# A nanobody against an Sm domain-containing protein

The target is an Sm domain-containing protein from Dothideomycetes: MSNERAVGYLTQLIGKTLRITVTDNRMFEGQMKCTDRDRNVILALTHEYRPPSEEAIKKAIAESGSSSVTLPHSSRFMGLVVVPGEHITKIELEDRSLNQPPVL

The starting nanobody, numbered sequentially along its chain, is: EVQLVESGGGVVQPGGSLRLSCAASGFTFSDSNMYWYRQAAGIERELIASINSDGYIFYVDSVKGRFTISRDNSENTMYLQMNSLRAEDTGLYYCARLRLSGSRWTVIRFGEFMYWGQGTLVTVSS

This is the structural model for those sequences.
Amino acid sequence: MSNERAVGYLTQLIGKTLRITVTDNRMFEGQMKCTDRDRNVILALTHEYRPPSEEAIKKAIAESGSSSVTLPHSSRFMGLVVVPGEHITKIELEDRSLNQPPVL
Amino acid sequence: EVQLVESGGGVVQPGGSLRLSCAASGFTFSDSNMYWYRQAAGIERELIASINSDGYIFYVDSVKGRFTISRDNSENTMYLQMNSLRAEDTGLYYCARLRLSGSRWTVIRFGEFMYWGQGTLVTVSS
């Protein structure tokens, strides 16, 4: 996909709440404010979510006695975040019509 | 059921004008990002213009300054005013809307997972 087409698609997300996953598996959830020709994305009111570490997973499995566990992501408020376009692996768009509470 | 119906295509001389319409139903049009694509013979569909629910507009360089996208949320209709038409503008023109997953979060794969209209043919010939 050319950069012009990609920027065009990203521009349509301005004003929407997005979840953006990056190459190190962090996820940023915030309001899309703008993008540029390099497909960088600026998010406002952004929370960063980190997956649990391998050590936290191993500990939880050992304590539960199960072969798998569900662990929450850790999170923190970041405010304004620039997500480099080259690091983006996934973008998710919030569908507010499903009447779900916003994530703050 | 999502329906998108394009109209307004036709045969026109170079330098001429056409106005395309996309009548929408089956979803909340005022909350939707809407897209115009075109497809020339032997080529994949290409994005040419878009307008989001807040009225933010994008054009590809090849149509910028000649085409004007607009929407009328009271009529559930998107428009494409095409001026100064060229032979290379010949093709099948589609309106499109992003297909949502039905859950709170939809993975965006640009150019994929779209609802498409049937297309309206624009022919620019001397």

All structures and binding effects described here are predicted by computation, and none has been measured.

## Around the target helix

The first variant is Y35W+S50Y. In the starting design, Y35 of CDR1 rests against Y9 and Q12 on the target helix, while S50 of CDR2 hydrogen-bonds to the same glutamine. The pair is predicted to be very harmful, so the start remains the incumbent, the best design so far. No reliable bound structure emerges. Two enlarged side chains may crowd target Q12, though their effects cannot be separated.

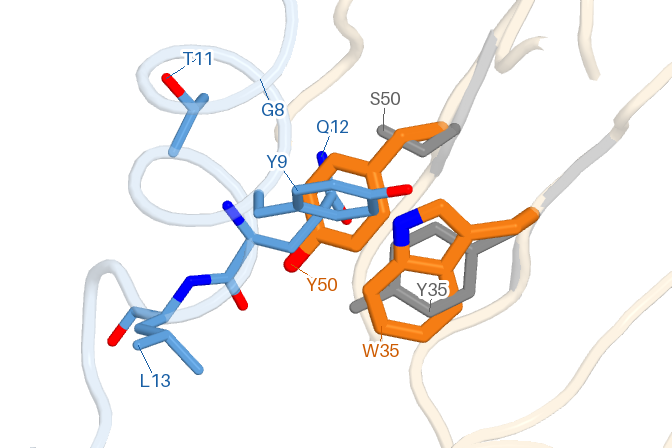
Y35W+S50Y is overlaid on the incumbent's pose, with old side chains in gray, new ones in orange and target residues, including Y9 and Q12, in blue. In every panel, a dashed line is a polar contact in that particular model; the text counts only contacts that most of the models share.

N33F+F58Y alters binder N33, which hydrogen-bonds to the backbone of target Q12, and binder F58, which lies against target E4 and G8. The prediction is neutral, and the incumbent stays. F33 contacts target Q12, K16 and L93, while Y58 hydrogen-bonds to the backbone of target E4 and touches G8 and T11. These contacts may roughly repay the bond lost at position 33.

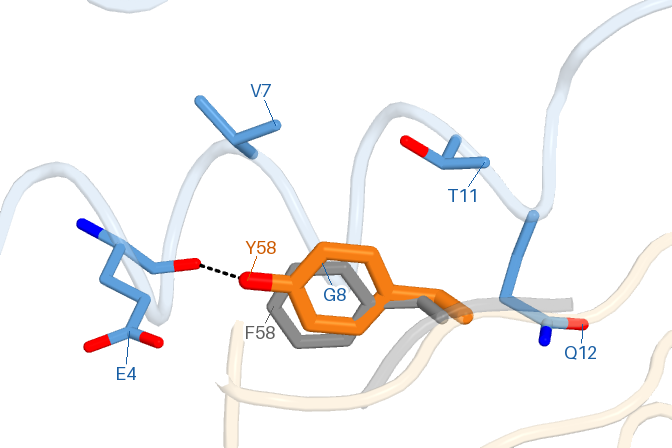
F58Y is shown beside target E4, G8 and T11.

N33D+N52D turns two binder amides into acids. N33 bonds to the backbone of target Q12, and N52 has hydrogen bonds to both Q12 and the backbone of target I14. This variant is predicted to be harmful and is set aside. Its placement is uncertain, but an aspartate side chain cannot donate a hydrogen bond as asparagine does, which probably makes it a poor neighbour for backbone carbonyls.

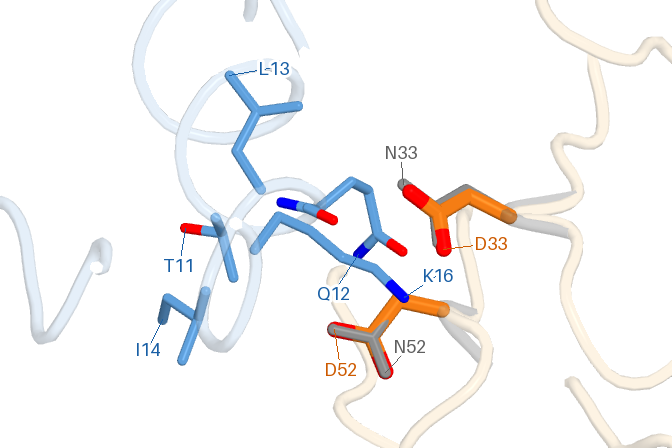
N33D+N52D is superimposed on the incumbent's pose near target Q12, I14 and K16.

## The target strand and the flanks of the helix

L100F+R104N falls in CDR3. Binder L100 touches target D95, while R104 forms a salt bridge with target E94 and pairs its backbone with that of D95. The mutations are predicted to be strongly harmful, and neither is kept. Loss of the charge pair is a plausible cause, but there is no dependable model of the complex, and the new ring could also contribute.

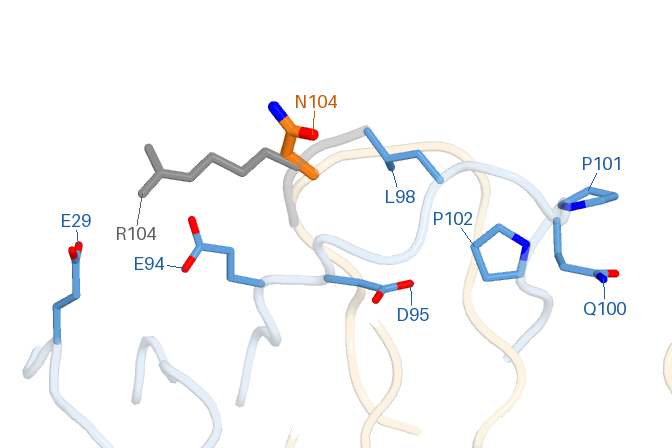
R104N appears with target E29, E94 and D95.

F58T+S103H removes the binder ring that covers target E4 and G8, and enlarges a CDR3 serine that only grazes target D95 and L98. This combination is rejected, being predicted to be very harmful. The new contacts cannot be assigned. Threonine may cover the helix less well than a flat ring, or histidine may fit the loop poorly.

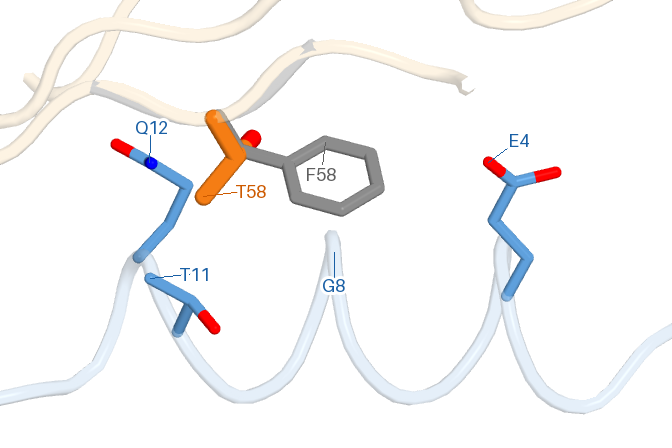
F58T is laid onto the incumbent's pose beside target E4, G8 and T11.

R104N+W105R changes the partner of target E94 together with binder W105, which spreads across target T17, L18, R19, E29, E92, L93 and E94. The predicted effect is severely harmful, leaving the incumbent in place. No clear binding geometry results. Although arginine could in principle pair with the nearby glutamates, it probably cannot replace the broad indole surface, and target R19 may repel it.

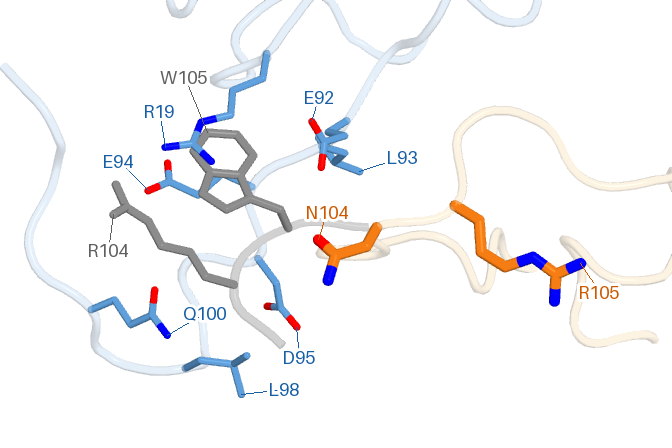
R104N+W105R is overlaid on the incumbent's pose with target R19, E92, E94 and D95.

## The rim near target I14 and the patch around Y9

In Y56S+L98D, the binder's original tyrosine leans on target I14, and its leucine makes marginal contact with target L93. The variant is predicted to be highly harmful and is dropped. Its bound arrangement is unresolved. Both mutations remove nonpolar surface, and the aspartate may also put a charge where water has little access.

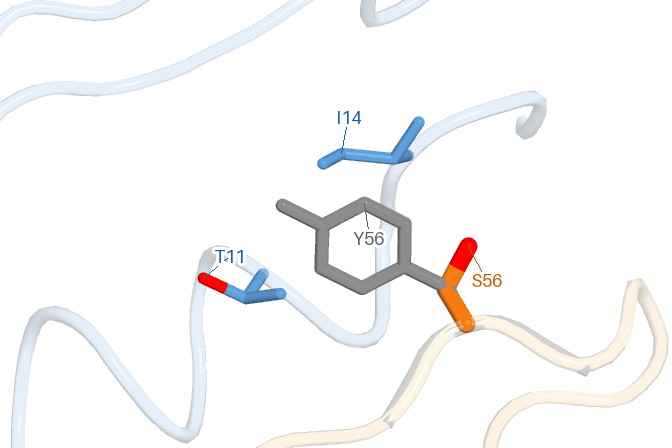
Y56S is placed on the incumbent's pose next to target T11 and I14.

D54L+F113N replaces a CDR2 aspartate that brushes target I14 and G15, and a CDR3 phenylalanine with no lasting target contact. Predicted to be helpful, this variant becomes the incumbent. L54 settles against target G15, and the backbone of binder I51 gains a hydrogen bond to target Q12. Leucine may suit this rim because it sheds water more readily than aspartate. N113 also lacks a steady contact, but could contribute through the shape of the loop.

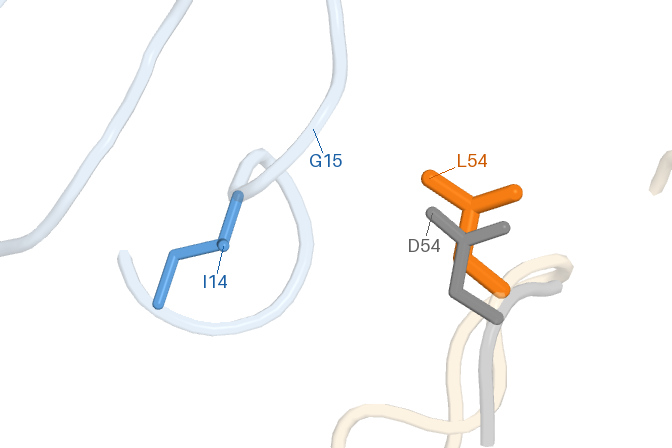
D54L is shown with target I14 and G15.

I57H+F110A involves binder I57, at the fringe of target T11, and binder F110, which nestles among target M1, Y9 and L10. The pair is predicted to be very harmful and is not retained. H57 remains peripheral. A110 still touches target M1 and Y9 but no longer reaches L10, and binder L47 loses its contact with Y9. The likeliest explanation is that a methyl group leaves this hydrophobic patch underfilled.

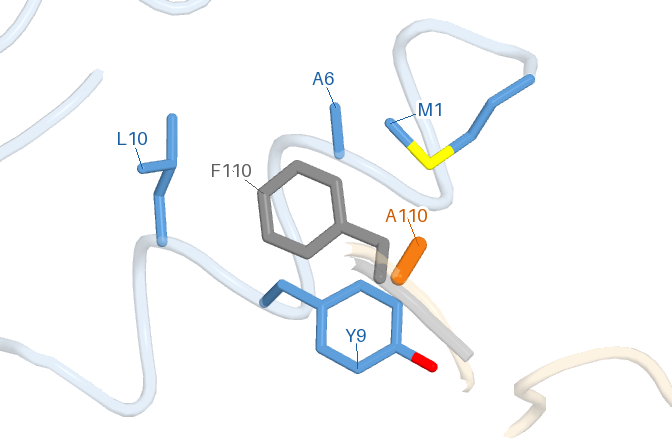
F110A is drawn among target M1, A6, Y9 and L10.

## Across the helix and strand surfaces

F58Y+G102W+W105N alters the binder ring over target E4 and G8, a glycine that skims target L98, and the tryptophan spanning the target strands around R19 and E92. Together the mutations are predicted to be severely harmful, and the incumbent stands. No trustworthy complex is obtained. Because F58Y is tolerated alongside N33F, suspicion falls on the missing indole or the added bulk at binder position 102.

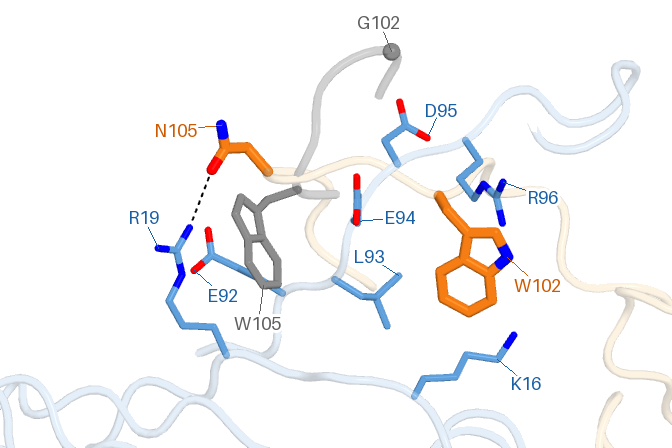
G102W+W105N is shown near target K16, R19, E92 and E94.

F58I+G111D again changes the ring on target E4 and G8, along with a binder glycine in slight contact with target Y9. The result is predicted to be harmful, so neither mutation carries forward. I58 touches target T11, and new salt bridges join binder D111 to target R5 and binder R104 to target E29. However, binder V60 loses its packing against target E4, and the backbone hydrogen bonds from binder D61 to E4 and from binder I51 to target Q12 disappear. The added charge pairs apparently fail to offset a poorer seat on the helix.

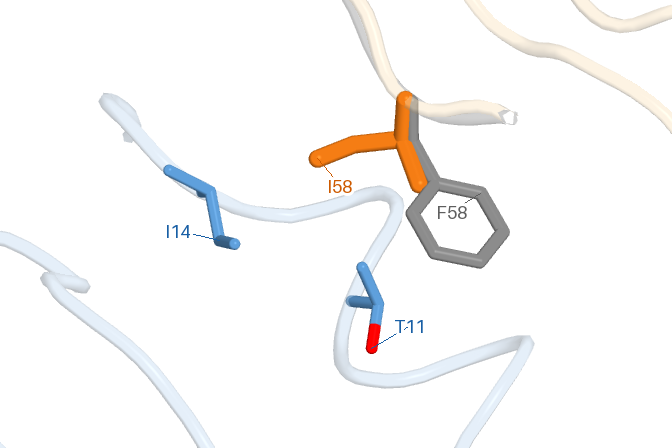
F58I is shown by target T11 and I14, with the incumbent laid onto the variant's pose.

S50Y+N52S changes two CDR2 residues that both touch and hydrogen-bond to target Q12, with N52 also bonding to the backbone of target I14. This variant is predicted to be very harmful and is discarded, with no well-defined binding mode. Both variants containing S50Y fare badly, which suggests too little room for a ring here, although neither tests that mutation alone.

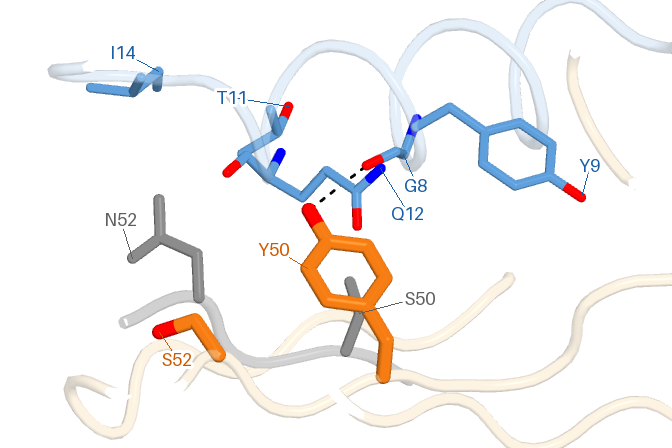
S50Y+N52S appears with target G8, Q12 and I14.

L100Y+W105I+G111V modifies three CDR3 residues: the leucine on target D95, the tryptophan across the target strands and the glycine near target Y9. A strongly harmful effect is predicted, and the incumbent is unchanged. The model is too uncertain to assign contacts. Isoleucine is hydrophobic but may be too small to stand in for tryptophan, while either of the other mutations could crowd the loop.

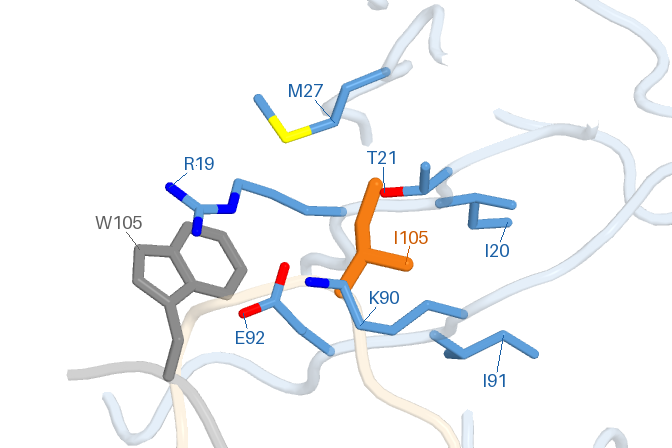
W105I is superimposed on the incumbent's pose near target R19, K90 and E92.

## The surroundings of target Q12

Y35L+I51T changes the binder tyrosine lying on target Y9 and Q12, and the isoleucine whose backbone bonds to Q12. The pair is predicted to be helpful and joins D54L+F113N in the incumbent. L35 keeps both packing partners, and binder M114 now reaches target Y9, although the backbones at binder positions 51 and 52 lose their bonds to Q12. A smaller residue at 35 may let the helix settle more comfortably, but the contacts do not fully explain the gain.

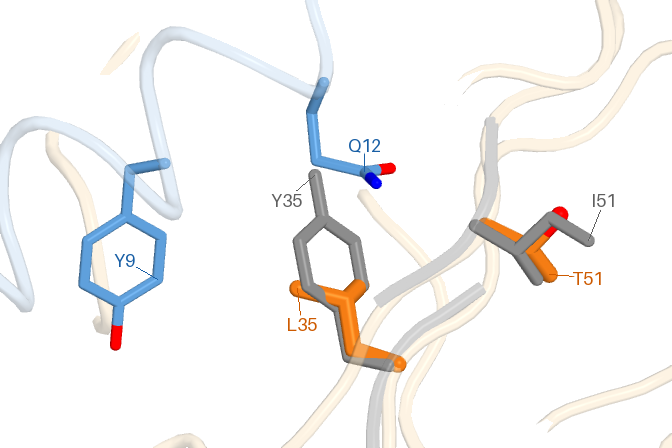
Y35L+I51T is shown around target Y9 and Q12.

N33G+T51I+L98I removes the binder side chain that touches target Q12 and bonds to its backbone, restores isoleucine where T51 only grazes Q12, and reshapes the leucine near target L93. This combination is predicted to be helpful and takes over as the incumbent. G33 has little contact with target Q12, but I98 now packs against it, and the backbones of binder M34 and I51 hydrogen-bond to it. Binder S50 switches its bond from Q12 to the backbone of target G8, N52 loses its bond to the Q12 backbone, and F110 gains contact with target A6. The mutations may jointly give the glutamine better access to the binder's main chain.

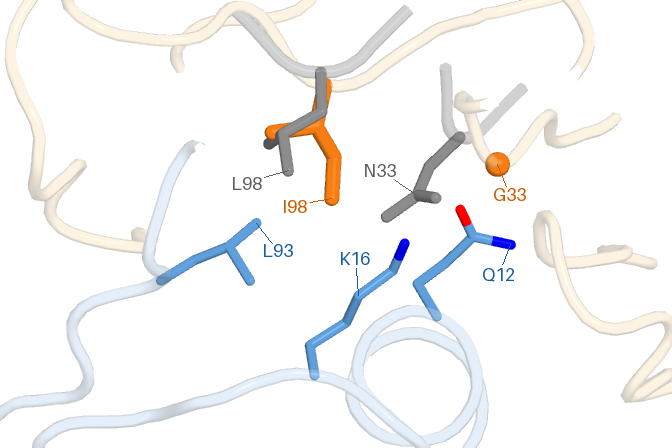
N33G+L98I is drawn with target Q12, K16 and L93.

## The strand edge at target I91

S103M+I108L alters the binder serine on the outskirts of target D95 and L98, and the isoleucine that touches target I91 and L93 while pairing its backbone with I91. The variant is predicted to be harmless but brings no clear gain, so the incumbent stays. M103 remains peripheral. L108 preserves the backbone bond and contacts target Y9, L13 and L93, while binder L54 loses contact with target G15. One set of nonpolar contacts seems to substitute for another.

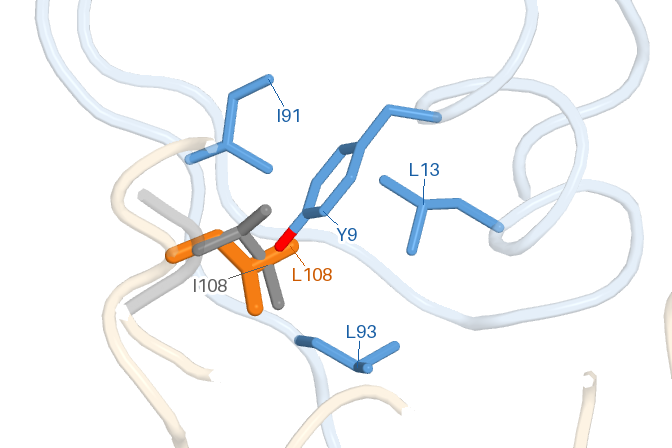
I108L is shown among target Y9, L13, I91 and L93.

## What the target wants from a binder

The best design carries N33G+Y35L+D54L+L98I+F113N. It is predicted to be far better than the start, with moderate confidence in its modelled interface.

Its sequence is: EVQLVESGGGVVQPGGSLRLSCAASGFTFSDSGMLWYRQAAGIERELIASINSLGYIFYVDSVKGRFTISRDNSENTMYLQMNSLRAEDTGLYYCARIRLSGSRWTVIRFGENMYWGQGTLVTVSS

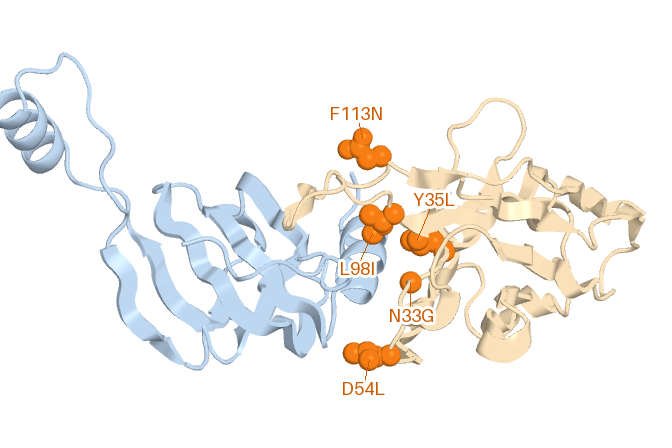
The whole final complex shows the target in pale blue and the binder in pale orange, with side chains that differ from the start as orange spheres.

Around target Q12, the predictions favor compact side chains and access to the binder's backbone at positions 34 and 51. The preferred binder combination has glycine at 33, aliphatic residues at 35 and 98, a small serine at 50 and a hydrogen-bonding asparagine at 52. Nearby, they favor nonpolar cover: an aromatic ring at binder position 58 over target G8, F110 against target M1, Y9 and L10, and L54 and Y56 along target G15 and I14.

On the target strands, the favored CDR3 pairs its backbone at positions 104, 106 and 108 with target D95, L93 and I91. It keeps the broad ring of W105, the positive charge of R104 opposite target E94, and isoleucine or leucine at 108.

The predictions argue against tryptophan at binder position 35, tyrosine at 50, acids at 33, 52 or 98, shrinking W105 or F110, and replacing G111. Extra salt bridges do not appear to make up for lost contact with the helix. Because every variant combines mutations, each of these single-position preferences remains an inference.